# Side-chain replacements in a minibinder for a TetR family regulator

The target was a transcriptional regulator of the TetR family.

Target sequence: MSPAAPPPEQREDRAPRLRPEARRAQILEAARRVLEADPHRDLSVELVAAEAKVSPALLFHYFGSKKNFQYAVIEAAASELMLRTAPDLSLPPDEQLEAGIRAFVRAVLEAPQLYRATLAMSAAGDPAVRALHSELRQVFSRWVIDALAQLGVEPTPKVELVCHGWQGYVEQILLTWIGNPAVSAEELEELCERSLSAVLTTL

Starting binder sequence: MDEEYEEFEEEFSKAFDEGYEKFLKKYSDSDDDDSGKPSEEEKEEFYSKFSKLFEEALEEVEKGGDIKEVFRRKLKKL

The predicted pose of the binder on its target:
């Protein structure tokens, strides 16, 4: 005999009351704003919590630790970057490359200090950030190589080396520009787009 | 929006403010070698403990507990 009673409050009709994915996203967006406003400061739990209008304890509830929180900020940015730069396979391959490079530069320029911090942590040897950076490079290289194959460039180990090296070139150009923007954003986009053609002449 | 969710977070924030004031007071009232403020590790430990309070309070409210009463009781145990 089940307990004839009524235990209704226990329920769960539908979504959790916390809406944790929306709250996580709110805190991560606040982190982006804090970092972009003051790039020389460590990402402070207290500053981000204040910006997101939550307590520091709620932030810790969602992320577990300051280190996990910092990684989550980087991972979210990397995921968005991949989504924004994913190739439109309905375009001709040369247009896929141009649109992808433009999308990549524009995405970086929307959060340049986060990009700089990510690359700095990777260069400093943070294992999780290095792994993520390497994964991004592999994904972006595959996209470029696939488009080049459609243009008649056979995907040899030499092509793979050139594409991987080209990403480092673009990363350094972007880092340098972020630190001292000596040319316009439009000139920066054009430079990055043209740089692929330039490195391909080494083949 | 879910008004009950917003009320829960609002009461959590109030409970946090009260608990954090007591936490800070322990440092200002004692021997002080660091100007009476907690270290980063001490703050993170407090945040982590209060995060557990969030989880416990949520479970009680989901089982029918009154939001304000649950937080009042949890604060007394701090």
């Amino acid at each position: 005999m089940s307990p004839a009673a009524p235990p209704p409050e226990q329920r769960e009709d539908r979504a959790p009351r916390l809406r944790p994915e929306a709250r996580r996203a709110q805190i991560l967006e606040a982190a982006r704003r804090v970092l972009e406003a003051d790039p020389h400061r460590d990402l402070s739990v207290e500053l981000v919590a204040a910006e997101a209008k939550v307590s520091p304890a709620l932030l810790f509830h969602y992320f577990g630790s300051k280190k996990n929180f910092q990684y989550a900020v980087i991972e979210a940015a990397a995921s968005e970057l991949m989504l924004r730069t994913a190739p439109d396979l309905s375009l001709p391959p040369d247009e896929q490359l141009e649109a992808g490079i433009r999308a990549f530069v524009r995405a970086v320029l929307e959060a340049p200090q986060l990009y700089r911090a990510t690359l700095a942590m990777s260069a400093a040897g943070d294992p999780a950030v290095r792994a993520l950076h390497s994964e991004l490079r592999q994904v972006f290289s595959r996209w470029v190589i696939d488009a080049l194959a459609q243009l008649g460039v056979e995907p040899t180990p030499k092509v793979e080396l050139v594409c991987h090296g080209w990403q480092g070139y673009v990363e350094q150009i972007l880092l340098t520009w972020i630190g001292n923007p000596a040319v316009s954003a439009e000139e920066l986009e054009e430079l990055c787009e043209r740089s692929l053609s330039a490195v391909l002449t080494t083949l | 929006m879910d008004e009950e969710y917003e009320e829960f977070e609002e009461e959590f924030s109030k409970a946090f403010d009260e608990g954090y004031e007591k936490f800070l007071k322990k440092y200002s009232d004692s021997d002080d070698d660091d100007s009476g403020k907690p270290s980063e590790e001490e703050k993170e430990e407090f945040y982590s403990k209060f995060s557990k309070l969030f989880e416990e309070a949520l479970e009680e409210v989901e089982k029918g507990g009154d939001i304000k009463e649950v937080f009042r009781r949890k604060l007394k145990k701090l």

Every structure and outcome below reflects a computed picture of the interface, and none was measured at the bench.

## Leucine in place of Phe16

The first variant put leucine in place of Phe16, in the binder's first helix, and ranked lower than the starting design. The phenylalanine ring had rested against the target's Ser55, Pro56 and Ala57. With leucine, the binder could not be placed with confidence. A smaller, nonaromatic side chain may have covered that patch too poorly. The starting design remained the incumbent, the best design so far and the basis for the next variant.

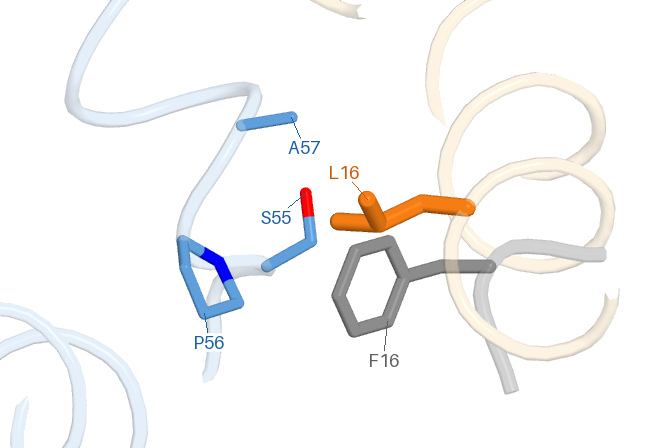
Leucine (orange) in place of the binder's Phe16 (gray), with the target's Ser55, Pro56 and Ala57 (blue). The close-ups each come from a single predicted structure, whose polar contacts are dashed; only those that persist from model to model count as bonds in the text.

## Aspartate in place of Glu4

Aspartate in place of Glu4 left the ranking about where it was. Neither residue, near the beginning of the first helix, made lasting contact with the target, so shortening the side chain while keeping its charge probably disturbed little. The incumbent kept Glu4.

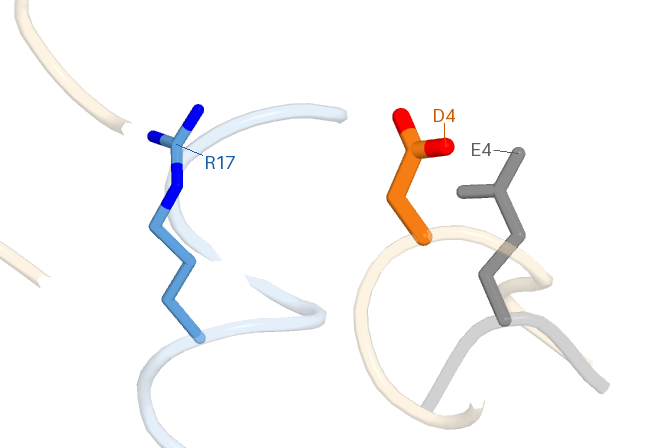
Aspartate in place of the binder's Glu4, with the target's Arg17.

## Phenylalanine in place of Ser51

Phenylalanine in place of Ser51, in the second helix, was computed to be strongly unfavorable. The serine had nestled against the target's His61, hydrogen bonding to its side chain and backbone. The variant had no reliable predicted arrangement on the target. Phenylalanine lacks a hydroxyl and is much bulkier, so it plausibly sacrificed those bonds and crowded a close approach. Ser51 stayed.

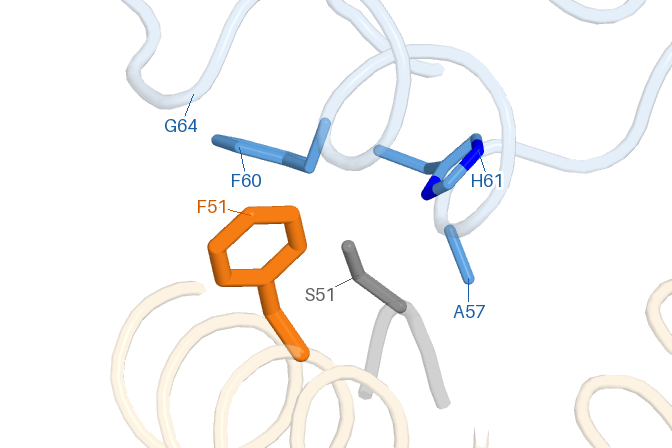
Phenylalanine in place of the binder's Ser51, with the target's Ala57, Phe60, His61 and Gly64.

## Lysine in place of Phe16

With lysine in place of Phe16, the design ranked far lower. As with leucine, no dependable placement emerged once the ring over the target's Ser55, Pro56 and Ala57 was gone. A flexible, charged side chain seemed an even poorer match for that uncharged patch, and the incumbent stood.

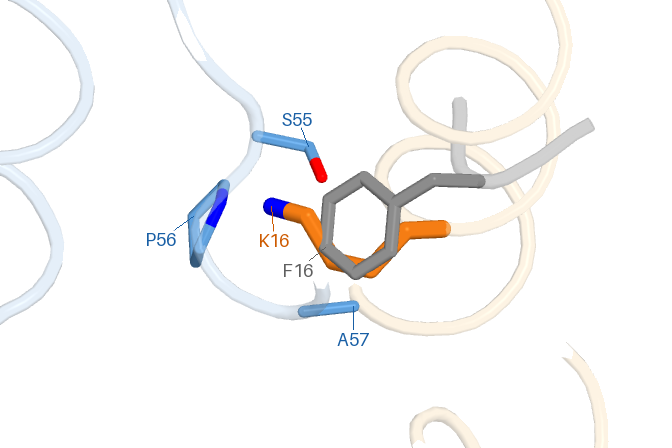
Lysine in place of the binder's Phe16, with the target's Ser55, Pro56 and Ala57.

## Aspartate in place of Glu55

Aspartate in place of Glu55, in the second helix, was expected to help. Glutamate had packed against the target's His61, whereas the shorter aspartate only grazed it, and the binder shifted on the target. Trimming the side chain while keeping its charge may have let the helix settle more comfortably, although the contacts alone did not explain the gain. This variant became the incumbent.

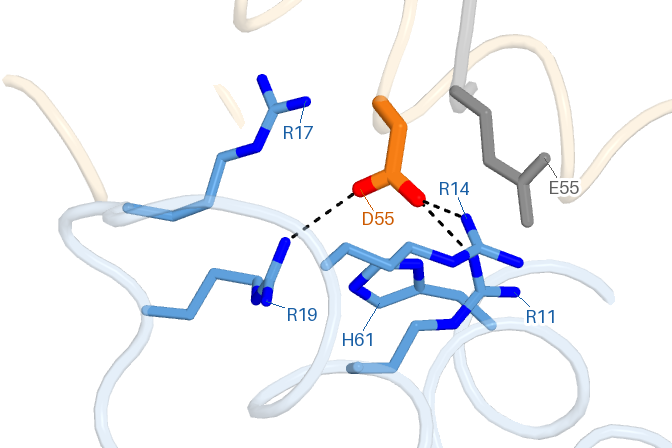
Aspartate in place of the binder's Glu55, with the target's His61, Arg11, Arg14, Arg17 and Arg19.

## Isoleucine in place of Leu58

Isoleucine in place of the binder's Leu58 ranked far below the incumbent. The leucine, in the second helix, had made no consistent contact with the target. Isoleucine packed against the target's His61, the binder moved, and its Asp55 gained a hydrogen bond to the same histidine. Extra contacts therefore did not mean a better design. Isoleucine branches close to the backbone, which may have strained the helix or its packing. Leucine was retained.

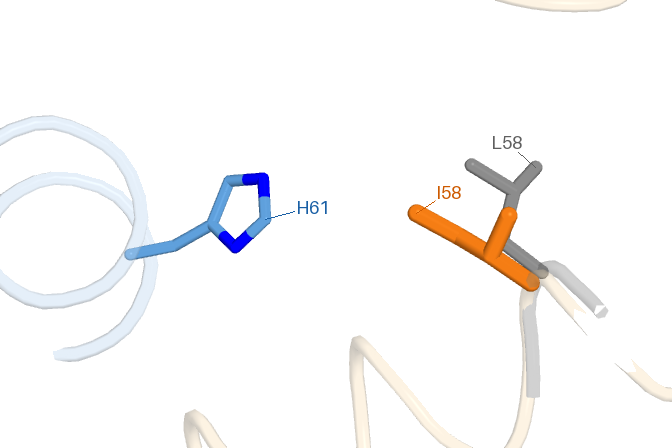
Isoleucine in place of the binder's Leu58, with the target's His61 and the old binder overlaid on the new pose.

## Threonine in place of Asp55

Threonine in place of Asp55 was computed to be unfavorable. Both side chains only brushed the target's His61, though the binder changed position again. The lost negative charge or threonine's branched shape could have mattered, but the contacts offered no clear reason. Asp55 was kept.

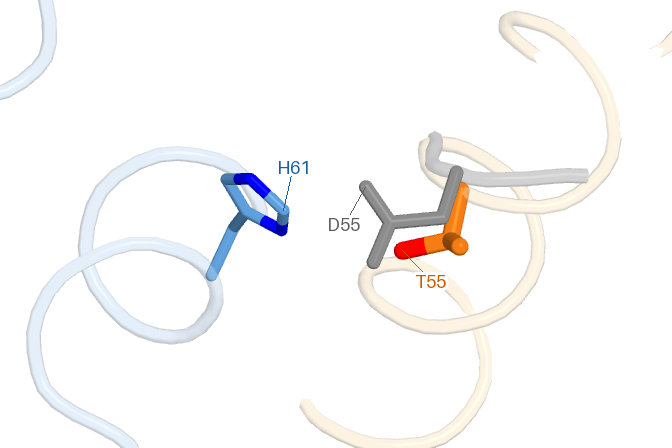
Threonine in place of the binder's Asp55, with the target's His61 and the old binder overlaid on the new pose.

## Tyrosine in place of Phe16 and isoleucine in place of Leu58

Together, tyrosine in place of Phe16 and isoleucine in place of the binder's Leu58 were expected to hurt badly. Tyrosine covered the target's Ser55, Pro56 and Ala57, as phenylalanine had, while isoleucine now met the target's Pro16 and Arg17. The binder's Lys43 gained packing against the target's Glu46, and the binder's Tyr5 came away from the target's Arg19.

Isoleucine had already ranked far lower on its own, so the drop could not be pinned on tyrosine. Neither replacement was carried forward.

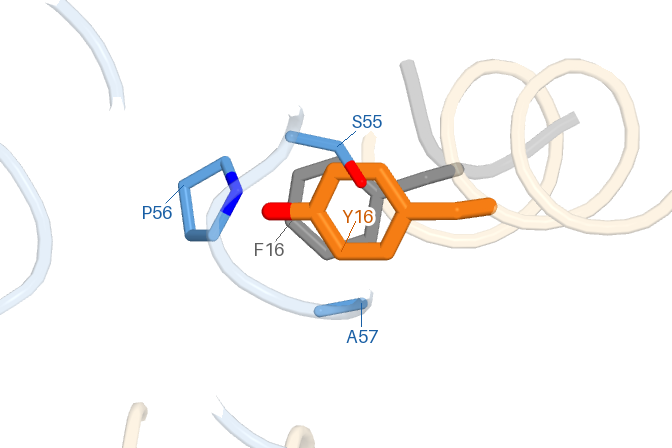
Tyrosine in place of the binder's Phe16, with the target's Ser55, Pro56 and Ala57.

## Leucine in place of Glu44

Leucine in place of Glu44, in the second helix, ranked higher. Glutamate had lain against the target's Phe60, and leucine kept that contact while also reaching the target's Lys66. A nonpolar side chain probably suited the aromatic ring and the lysine's hydrocarbon stem better than a charged one did.

Elsewhere, the binder's Glu40 formed a salt bridge with that lysine, and the binder's Tyr5 gained contact with the target's Pro16. Leu44 joined Asp55 in the new incumbent.

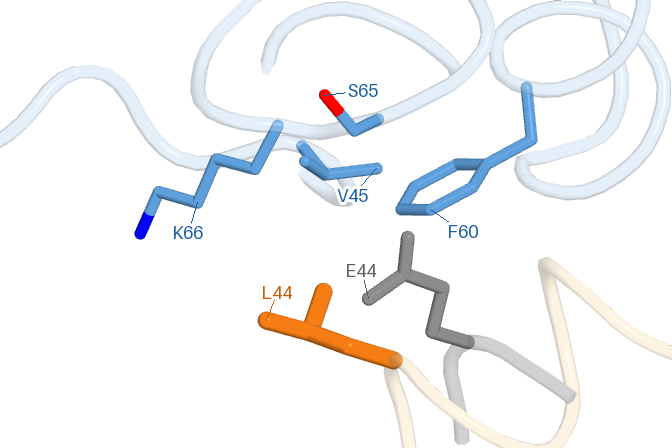
Leucine in place of the binder's Glu44, with the target's Val45, Phe60, Ser65 and Lys66.

## Asparagine in place of Ser13 and tryptophan in place of Leu58

Asparagine in place of Ser13, combined with tryptophan in place of the binder's Leu58, was computed to be favorable. From the first helix, serine had scarcely reached the target's Ser55. The longer asparagine packed against the target's Val54 and Ser55 and hydrogen bonded to the latter's backbone and side chain, a role well suited to an amide. Tryptophan, like the leucine before it, had no persistent target contact, and the binder's Tyr5 lost touch with the target's Pro16.

Asparagine offered the more visible explanation, but neither replacement was tried alone, so the credit belonged to the pair. Both entered the incumbent.

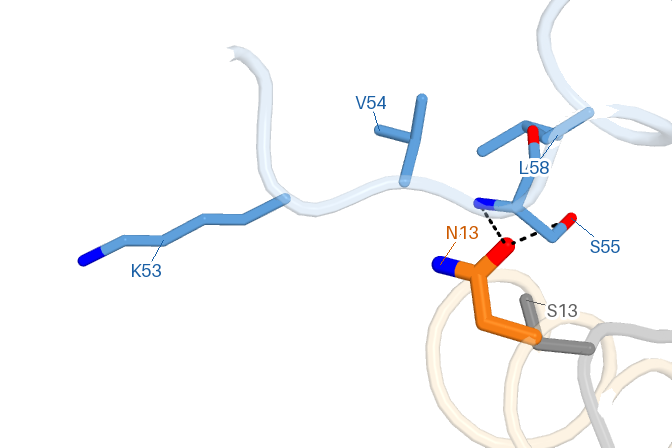
Asparagine in place of the binder's Ser13, with the target's Lys53, Val54, Ser55 and Leu58.

## Serine in place of Phe54

The variant with serine in place of Phe54 ranked much lower. This second-helix ring had leaned on the target's Leu58 and His61, whereas serine only skimmed the histidine. The binder shifted, bringing its Phe8 and Phe12 against that histidine, while its Asn13 lost packing with the target's Val54 and Ser55 and the bond to the latter's backbone. The large ring had apparently helped seat the wider interface, and it stayed.

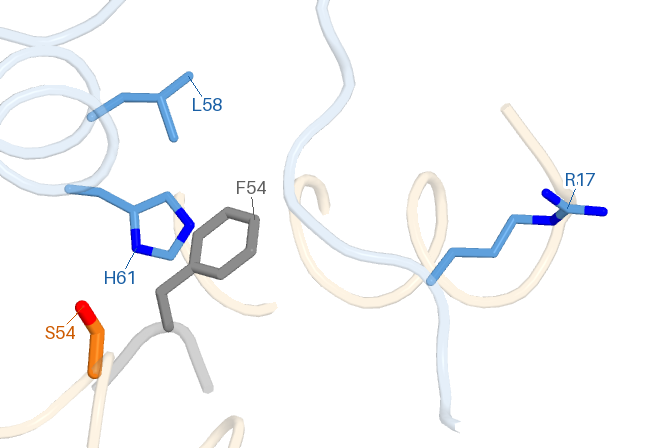
Serine in place of the binder's Phe54, with the target's Arg17, Leu58 and His61.

## Phenylalanine in place of Glu9 and valine in place of Leu44

Pairing phenylalanine in place of Glu9 with valine in place of Leu44 was computed to be highly unfavorable. From the first helix, glutamate had made a salt bridge with the target's Arg23, a hydrogen bond to its Tyr62 and a packing contact with its Leu58. Phenylalanine lay against the arginine and leucine but could supply neither polar interaction. The shorter valine still met the target's Phe60 but no longer its Lys66.

The binder moved, and its Glu6 picked up a salt bridge to the target's Arg23. However, its Tyr5 lost a hydrogen bond to the target's Tyr62, its Asn13 lost packing against the target's Ser55, and its Glu40 lost the bridge to the target's Lys66. Either replacement could have contributed, and both were dropped.

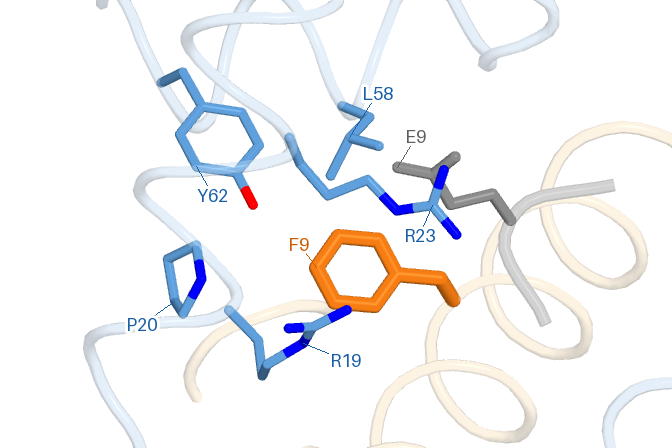
Phenylalanine in place of the binder's Glu9, with the target's Arg19, Pro20, Arg23, Leu58 and Tyr62.

## Alanine in place of Glu9

Alanine in place of Glu9 was expected to hurt. It hardly reached the target's Arg23, giving up the salt bridge as well as the contacts with the target's Leu58 and Tyr62. The binder's Tyr5 also lost its hydrogen bond to that tyrosine. The binder's Glu6 again paired with the arginine, but this apparently could not make up for everything Glu9 had done. The incumbent was unchanged.

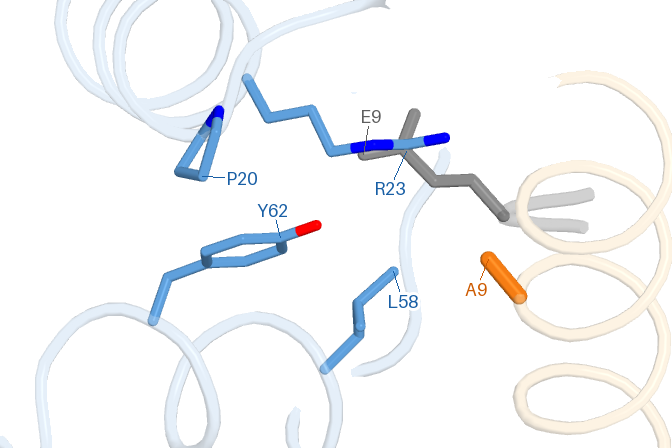
Alanine in place of the binder's Glu9, with the target's Pro20, Arg23, Leu58 and Tyr62.

## Leucine in place of Tyr5

Leucine in place of Tyr5, early in the first helix, ranked about level with the incumbent. Tyrosine's hydrogen bond to the target's Tyr62 gave way to glancing contacts with the target's Arg19 and Pro20. That suggested the bond was dispensable, at least with the binder's Glu9 present. With nothing gained, Tyr5 remained.

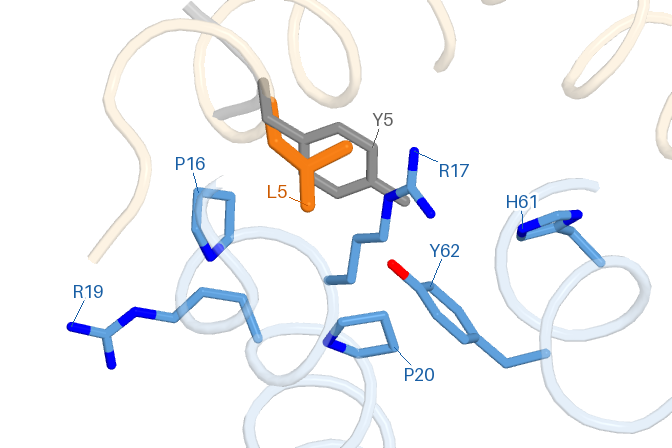
Leucine in place of the binder's Tyr5, with target residues including Arg19, Pro20 and Tyr62.

## Arginine in place of Tyr47

Arginine in place of Tyr47, in the second helix, ranked far lower. Tyrosine had spread across the target's Val45, Glu46, Pro56 and Phe60 and hydrogen bonded to the glutamate. Arginine formed a salt bridge with that glutamate but packed only against the proline and phenylalanine.

The binder's Lys43 and Glu40 lost their respective salt bridges to the target's Glu46 and Lys66, and the binder's Leu44 also parted from that target lysine. The new charge pair seemed a poor trade for a well-fitted ring and the interactions around it. Tyr47 was kept.

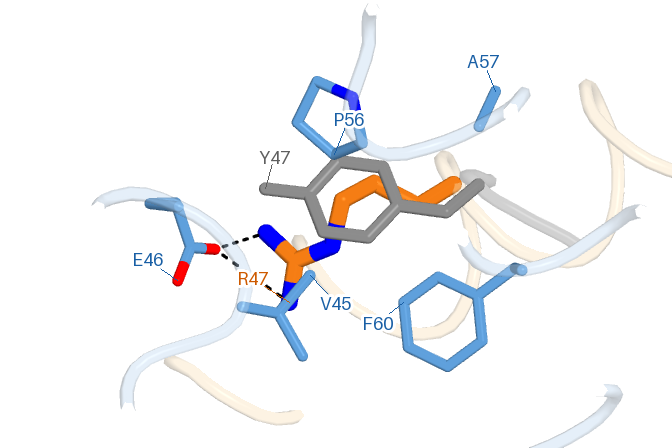
Arginine in place of the binder's Tyr47, with the target's Val45, Glu46, Pro56, Ala57 and Phe60.

## Tyrosine in place of Phe12 and leucine in place of Phe50

Tyrosine in place of Phe12, along with leucine in place of Phe50, was expected to hurt greatly. In the first helix, tyrosine preserved the packing against the target's Ala57 and Leu58 and added a hydrogen bond to the alanine's backbone. In the second, leucine met that alanine, as phenylalanine had.

The binder's Leu44 and Asp55 gained, respectively, packing with the target's Val45 and a hydrogen bond to its His61. Meanwhile, the binder's Asn13 and Ser51 lost packing with the target's Ser55 and Ala57. Burying a hydroxyl or removing a ring may have been costly, but these mixed changes did not explain so large a drop or single out a cause. Neither replacement was adopted.

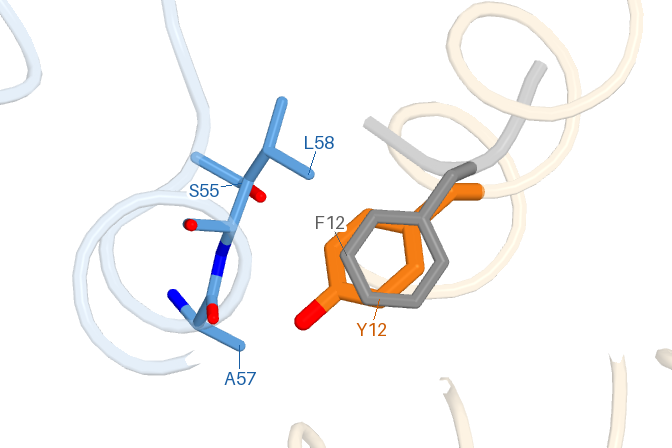
Tyrosine in place of the binder's Phe12, with the target's Ser55, Ala57 and Leu58.

## The final design

The best design carried asparagine in place of Ser13, leucine in place of Glu44, aspartate in place of Glu55 and tryptophan in place of Leu58. It ranked far higher than the start, and its interface was predicted with confidence.

Final binder sequence: MDEEYEEFEEEFNKAFDEGYEKFLKKYSDSDDDDSGKPSEEEKLEFYSKFSKLFDEAWEEVEKGGDIKEVFRRKLKKL

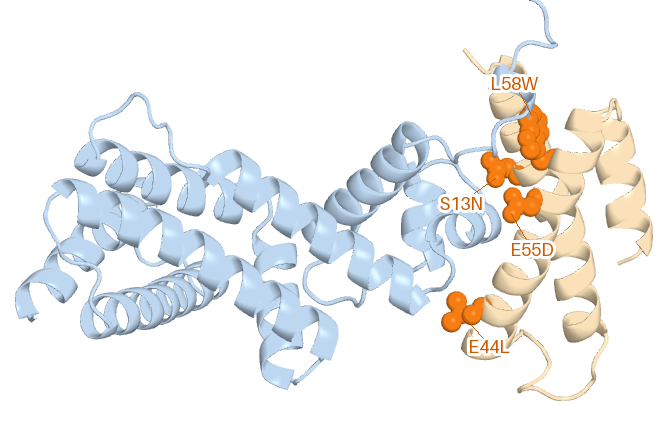
The whole final complex, with the target in pale blue, the binder in pale orange and the side chains that differ from the start as orange spheres.

## What this target wants from a binder

The predictions favored aromatic side chains over the target's stretch from Ser55 to His61. The clearest cases were the binder's Phe16, Tyr47 and Phe54, where every single replacement ranked lower. Its Phe12 and Phe50 also covered the target's Ala57, though they were changed only together. Among these rings, binder position 51 favored a small serine over a bulky phenylalanine.

Around that center, the predictions preferred glutamate at binder position 9, facing the target's Arg23 and Tyr62, and leucine at 44, against the target's Phe60 and Lys66. At binder position 55, aspartate outranked glutamate and threonine. Asparagine at 13, bonded to the target's Ser55, was favored in combination with tryptophan at binder position 58, while positions 4 and 5 tolerated the replacements tried.

The changes to avoid, by these predictions, were shrinking the central rings or exchanging them for charged side chains, crowding position 51, removing the acid at 9 and putting isoleucine at 58. A new hydrogen bond or salt bridge was no guarantee of progress, since several variants gained one and still ranked far lower.